Student: The target is a DUF960 domain-containing protein from Listeriaceae: MAKSKLFCHGKRRESHKMPPKYRTRAIDAEIPFEIQDILWQLFTILKQSQKPIDYLHVFELSIEPETQRQTIYHRQEVPAYKKTVHATLTTTKPIHHTIWIIEEADYLMMLFPSDY

The starting antibody, numbered sequentially along each chain, is: VH: EVKLVESGGGLVKPGGSLKLSCAASGFSLIEKKLSWVRQTPEKRLEWVVSILPDGSGEYLDSVKGRFTVSRDNARNILYLQMTSLRSEDTAMYFCARKLLSLTKTPSYSWVWGAGTSVTVSS VL: DVLMTQTPLSLPVSLGDQASISCRSSQTVVSYFGYNYLDWFLQKPGQSPKLLIYKASNRASGVPDRFSGSGSGTDFTLKISRVEAEDLGVYYCFQGLTAPYTFGGGTKLEIK

Backbone model:
Amino acid sequence: MAKSKLFCHGKRRESHKMPPKYRTRAIDAEIPFEIQDILWQLFTILKQSQKPIDYLHVFELSIEPETQRQTIYHRQEVPAYKKTVHATLTTTKPIHHTIWIIEEADYLMMLFPSDY
Amino acid sequence: EVKLVESGGGLVKPGGSLKLSCAASGFSLIEKKLSWVRQTPEKRLEWVVSILPDGSGEYLDSVKGRFTVSRDNARNILYLQMTSLRSEDTAMYFCARKLLSLTKTPSYSWVWGAGTSVTVSS
Amino acid sequence: DVLMTQTPLSLPVSLGDQASISCRSSQTVVSYFGYNYLDWFLQKPGQSPKLLIYKASNRASGVPDRFSGSGSGTDFTLKISRVEAEDLGVYYCFQGLTAPYTFGGGTKLEIK
């Protein structure tokens, strides 16, 4: 047979495209882009672990007393994950906040807990 | 308690217009996704439109150009403006929101209103 | 568009029977995060739909453990281990991953 059919059955088991990313106006007004970008990078690093990840990611931002560096505590509950990062910011001052990234199936949203 | 209450349904002739309202309580509509879902007389459920966090709408193809979703943030009301109504638009119209549980056990629920009836008939 | 094919359309049972309802999607319902965005609703007469199962297999709050959901990718099943009178109504599967979001055609669970 001159035509060998290799039909791909169905669709992929999971979406390969990252959904659109949104942020609330409160995030846009209060969180410098440099910090927002770091939070998205931390989220992306965890997603690349190739396991199902939680739909809620919590980032607890604090200022390390001795170095005045931005401390970011990234966690999710299922599967359990915790990681602390100390970032040296180049264009912004470190801040204290709690920030979430949530997944809504067809988009991602960065927001404060009070926005939800 | 999160609640949704629809209103504004009625009887209208083909080619007519109606504006449905969904009053939200227990949360702010600002930067939220909400949806209108309809149920036909044959009991089929059909998603119609969602308003996205940025205020833009995603529409079922058969209603694009005829229906417009919008919200009044001050009054916390979601609207569905329907124009050029057709007999196949006859349905019970529900407002619905997926609500994530943001506690230690990840889960979600759906909040539905009771619906408002739209009949398009000569 | 994701087509949701639900079978059977009508499911007559006696109280106490096991019931099984199938839902198949024309495309995967697995999200970027690896979850199956497949929900099951029950609608009783005169009411709005009520969530029973979310993400294919998780019972919603207040749903009895006689309800269970299973499946992955494109093939999903709702089971009721022992049907009670309060379980009667129309069951719908729903994919909430990709617009246009789509429902199955419904399965009416009714007494023989």

Tutor: Every structure and outcome here is a computed prediction, unconfirmed by experiment.

Student: The first round has heavy-chain E to G at position 31, L to I at 100 and P to R at 106. E31 touches target T24 and R25; L100, target Y55, I102 and Y116; P106, target D54, Y55 and V78. Is the result a stronger predicted partner?

Tutor: No, a weaker one. R106 gains salt bridges to target D54 and E77, but I100 trades target I102 for E104, and G31 loses its contacts, including a hydrogen bond to R25's backbone. Those losses may outweigh the gain.

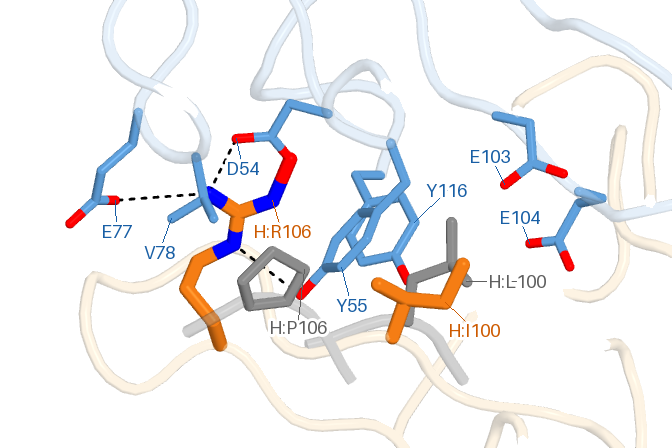
Heavy-chain P to R at 106 and L to I at 100, old side chains gray and new orange, with target D54, Y55, E77 and Y116 in blue. Throughout, dashed lines are the polar contacts of just the one model drawn; the description keeps to bonds found in a majority of the models.

Student: Next come heavy-chain P to Y at position 53 and K to Y at 104, with light-chain Y to D at 32. P53 rests on target Y107 and M109, K104 grazes target E77, and Y32 lies against target K17, M18, P19 and K47. Which way does predicted binding move?

Tutor: Sharply downward, with no reliable placement of the binder. Losing the broad aromatic contact or crowding the proline's site could each contribute.

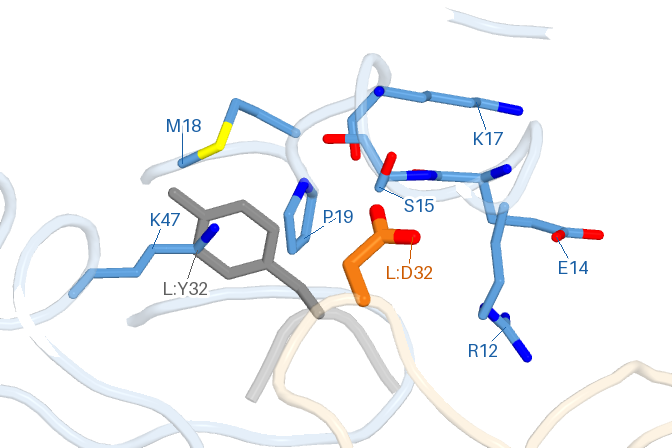
Light-chain Y to D at 32, with target K17, M18, P19 and K47.

Student: Take heavy-chain E to D at position 31, beside target T24 and R25, and light-chain Y to G at 37, where tyrosine hydrogen-bonds to target E103 and touches A105. Could these cost some predicted grip?

Tutor: No, it stays about the same. D31 keeps the backbone hydrogen bond and adds a salt bridge to target R25, perhaps offsetting the lost tyrosine contacts. The starting antibody remains the working design.

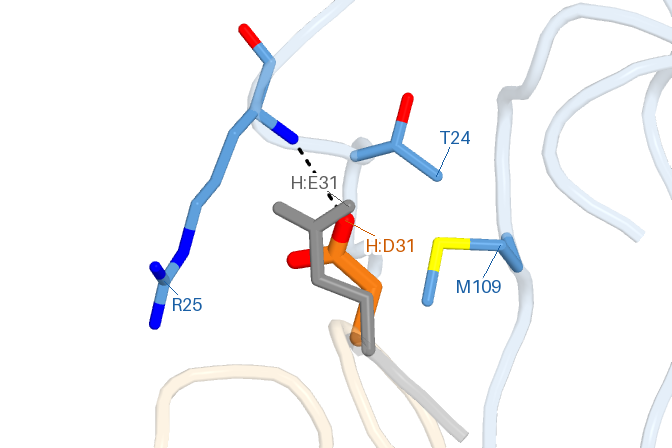
Heavy-chain E to D at 31, with target T24 and R25.

Student: What about heavy-chain E to K at position 58 and L to I at 102? E58 sits near target D106, and L102 touches target L56, W100 and Y116. Do we get a stronger predicted partner?

Tutor: Yes, and both replacements enter the working design. K58 turns a like-charge encounter with target D106 into a salt bridge, while I102 stays against L56 and W100. The charge reversal is the likelier cause, though it isn't isolated.

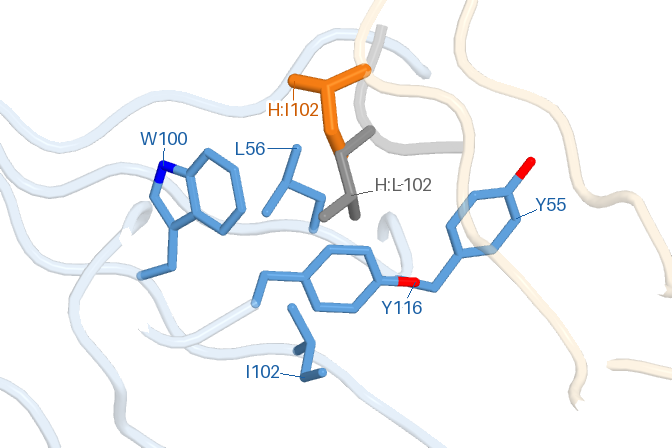
Heavy-chain L to I at 102, with target L56, W100 and Y116.

Student: Now heavy-chain K to R at position 33, L to I at 100 and P to R at 106. K33 pairs with target D106 and touches Y107; L100 meets target Y55, L56 and Y116; P106, target Y55 and E77. Where does modelled binding go?

Tutor: Upward, and all three are kept. R33 preserves the lysine's contacts, I100 reaches target I102, and R106 bridges to target D54 while lying along Y55, L56, E77 and V78. A long, positive side chain seems to suit that partly acidic patch. Two of these replacements also appeared in round one, so their companions evidently matter.

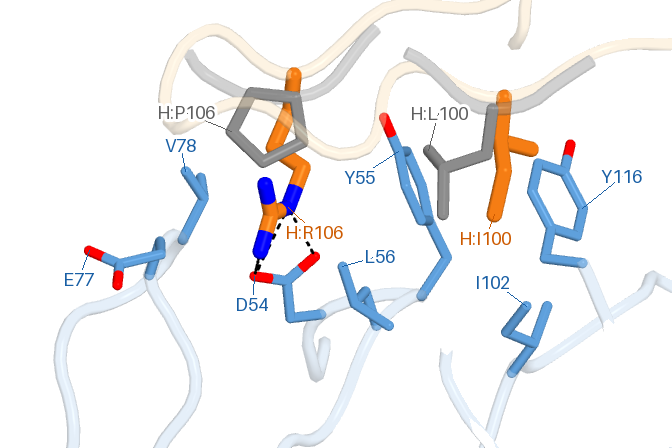
Heavy-chain P to R at 106 and L to I at 100, with target D54, Y55, E77 and I102.

Student: Consider heavy-chain P to F at position 53 and R to I at 106, with light-chain G to Y at 96. P53 touches target Y22, Y107 and M109, R106 bridges to target D54, and G96 grazes target A105. Could the predicted grip suffer?

Tutor: Yes, it loosens greatly. F53 and Y96 find no new partners, I106 loses target D54 and V78, and heavy-chain R33 and D54 slip off the target's tyrosines. Added bulk and lost charge may both hurt.

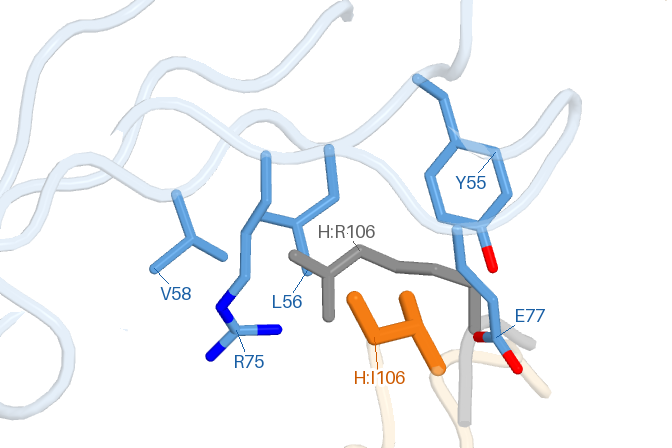
Heavy-chain R to I at 106, the old binder overlaid on the new pose, with target Y55, L56 and E77.

Student: Do heavy-chain L to Q at position 99 and R to G at 106 make a stronger predicted partner? L99 only brushes target Y116, while R106 spans the patch from target D54 to V78.

Tutor: No, a weaker one. Q99 still brushes Y116, but G106 keeps only a faint contact with target Y55, which points to the missing arginine.

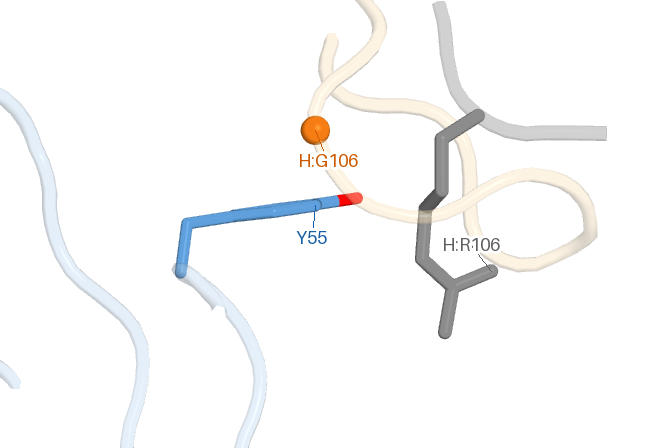
Heavy-chain R to G at 106, the old binder overlaid on the new pose, with target Y55.

Student: Then heavy-chain I to A at position 30, E to G at 31 and R to P at 106. I30 has no lasting contact, E31 holds target T24 and R25, and R106 pairs with target D54. Which way do they push predicted binding?

Tutor: Far downward, and the pose becomes uncertain. Earlier working designs tolerated proline at 106, so giving up both charged side chains together may be the trouble.

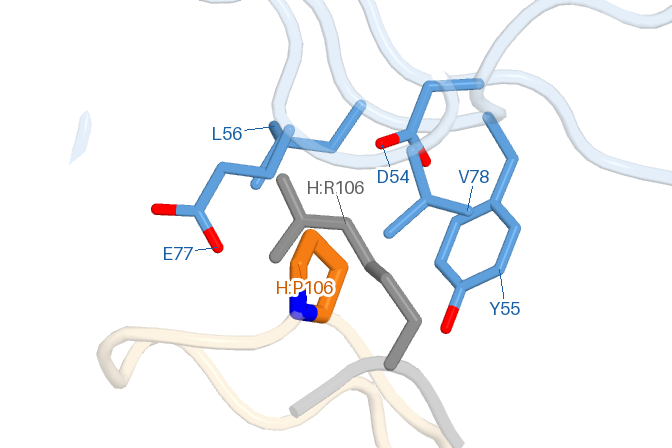
Heavy-chain R to P at 106, with target D54, Y55, E77 and V78.

Student: Suppose heavy-chain R to L at position 33, with light-chain K to W at 55 and A to E at 99. R33 meets target D106 and Y107, K55 grazes target Y55 and E103, and A99 has no steady partner. Could that cost modelled grip?

Tutor: Yes, it loosens. W55 settles against target Y55, but L33 and heavy-chain K58 both lack their salt bridges to target D106, which E99 now approaches. That acid probably prefers positive neighbours.

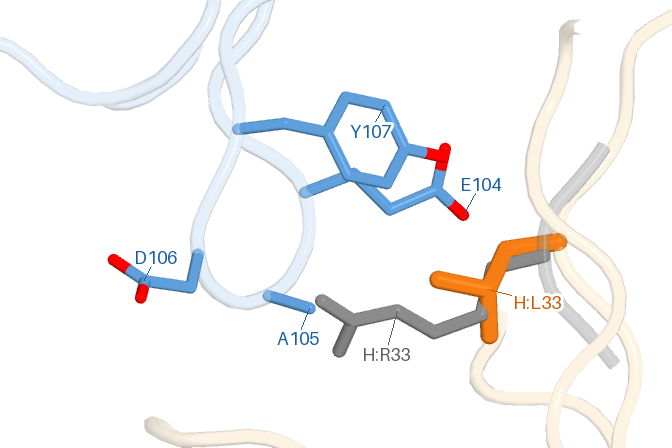
Heavy-chain R to L at 33, with target D106 and Y107.

Student: How about light-chain Y to H at position 32 and A to G at 99? Y32 covers target H16 through P19 and K47, while A99 makes no consistent contact. Is the predicted partnership stronger?

Tutor: No, weaker. H32 loses target H16, K17 and the backbone hydrogen bond to K47, and G99 adds no contact. The smaller ring likely covers this loop less well.

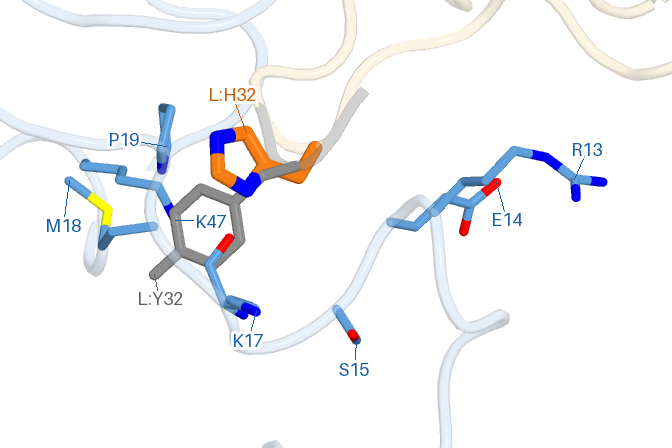
Light-chain Y to H at 32, with target K17, M18, P19 and K47.

Student: Next are heavy-chain R to L at position 97 and I to L at 100, with light-chain Y to R at 101. R97 brushes target Y116; I100 touches target Y55, I102 and Y116; Y101 hydrogen-bonds to target D106. Where does predicted binding head?

Tutor: Nowhere much, so the working design stands. R101 gains a salt bridge to target D106 as heavy-chain K58 loses its own, plausibly an even trade. L97 makes no steady contact, and L100 keeps its backbone bond to target Y116.

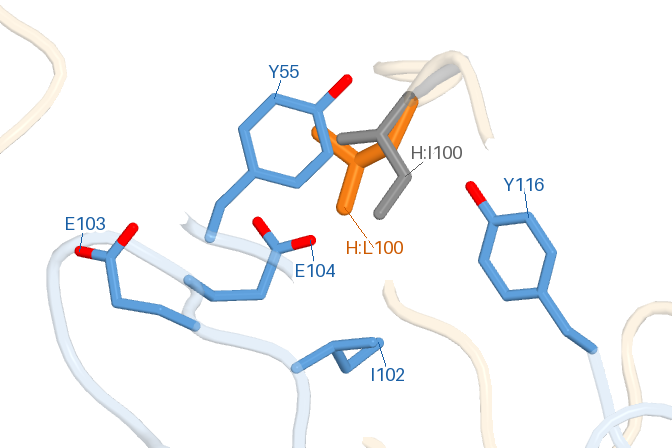
Heavy-chain I to L at 100, with target Y55, I102 and Y116.

Student: Could heavy-chain R to Y at position 97 and light-chain Y to W at 101 reduce the predicted grip? Again, the old residues brush target Y116 and hydrogen-bond to target D106, respectively.

Tutor: Yes, it slackens. Neither new ring holds the target, and heavy-chain K58 loses its bridge too. This time nothing compensates at D106, which may explain the difference.

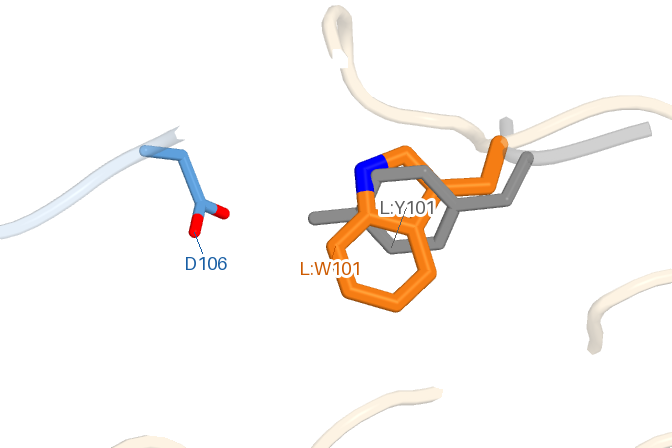
Light-chain Y to W at 101, with target D106.

Student: Take heavy-chain E to G at position 31 and K to E at 104, where the old residues touch target T24 and R25, and target E77, respectively. Is that a stronger modelled partner?

Tutor: No, a much weaker one. G31 merely skims target M109, E104 loses contact, and heavy-chain R106 no longer rests against target D54. Repulsion from target E77 may unsettle the loop, compounding the loss at 31.

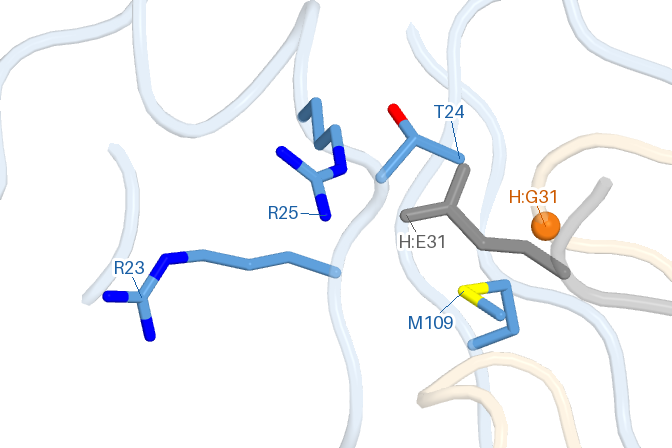
Heavy-chain E to G at 31, with target T24, R25 and M109.

Student: Now light-chain S to V at position 31, F to D at 33 and Y to I at 37. S31 grazes target A105; F33 nestles among target P19, F43, K47, I53, E103 and L108; Y37 meets target E103 and A105. Which way does predicted binding shift?

Tutor: Steeply downward, leaving no trustworthy pose. Round three tolerated losing Y37, so I suspect the aspartate, which puts a charge in a largely hydrophobic pocket beside an acid.

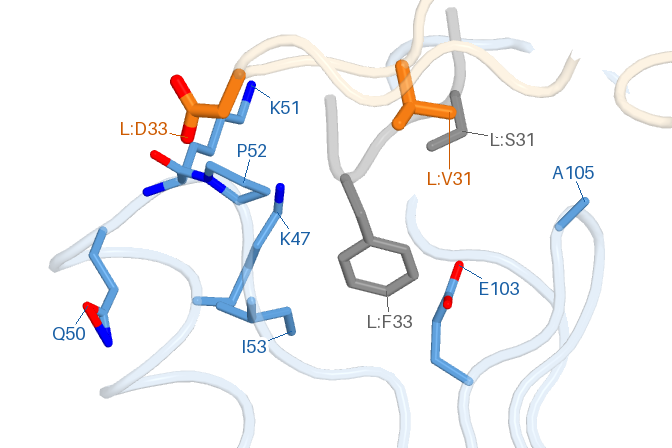
Light-chain F to D at 33 and S to V at 31, overlaid on the earlier pose, with target K47, I53, E103 and A105.

Student: Consider heavy-chain K to R at position 98, I to L at 100 and S to A at 107. K98 forms a salt bridge with target E104; I100 touches target Y55, I102 and Y116; S107 bonds through its backbone to target Y55. Could the predicted grip weaken?

Tutor: No, it tightens, and all three are kept. R98 and heavy-chain R33 now hydrogen-bond to the backbone of target E104, L100 leans against that residue, and A107 retains the backbone bond. Better anchoring around E104 may help, but no single replacement can take the credit.

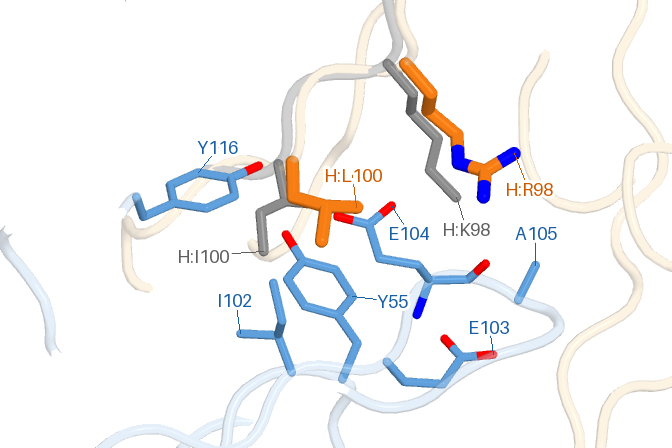
Heavy-chain I to L at 100 and K to R at 98, with target Y55, E104 and Y116.

Student: Which design is best overall?

Tutor: This latest one, predicted to bind far better than the start, with a confidently modelled interface: VH: EVKLVESGGGLVKPGGSLKLSCAASGFSLIEKRLSWVRQTPEKRLEWVVSILPDGSGKYLDSVKGRFTVSRDNARNILYLQMTSLRSEDTAMYFCARRLLSITKTRAYSWVWGAGTSVTVSS VL: DVLMTQTPLSLPVSLGDQASISCRSSQTVVSYFGYNYLDWFLQKPGQSPKLLIYKASNRASGVPDRFSGSGSGTDFTLKISRVEAEDLGVYYCFQGLTAPYTFGGGTKLEIK

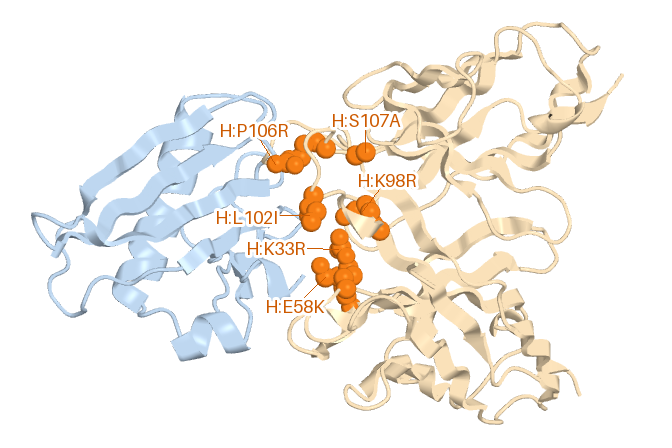
The final complex, target pale blue and binder pale orange, with side chains that differ from the start as orange spheres.

Student: What does this target want from a binder?

Tutor: The predictions favor positive side chains facing its acids: heavy-chain R33 and K58 at target D106, R98 by target E104, and R106 at target D54 and E77. They favor aromatics at light-chain 32 and 33, covering the target's H16 to P19 loop and the pocket around F43, I53 and L108, and tyrosine or arginine at light-chain 101 for target D106.

On the heavy chain, they favor an acid at 31 near target R25, and leucine or isoleucine at 100 and 102 against target Y55, L56, W100 and Y116. Designs fare worse with glycine at heavy-chain 31, aromatics at heavy-chain 53, acids facing target E77 or D106, or aspartate at light-chain 32 or 33, though each of these is inferred from replacements made in combination.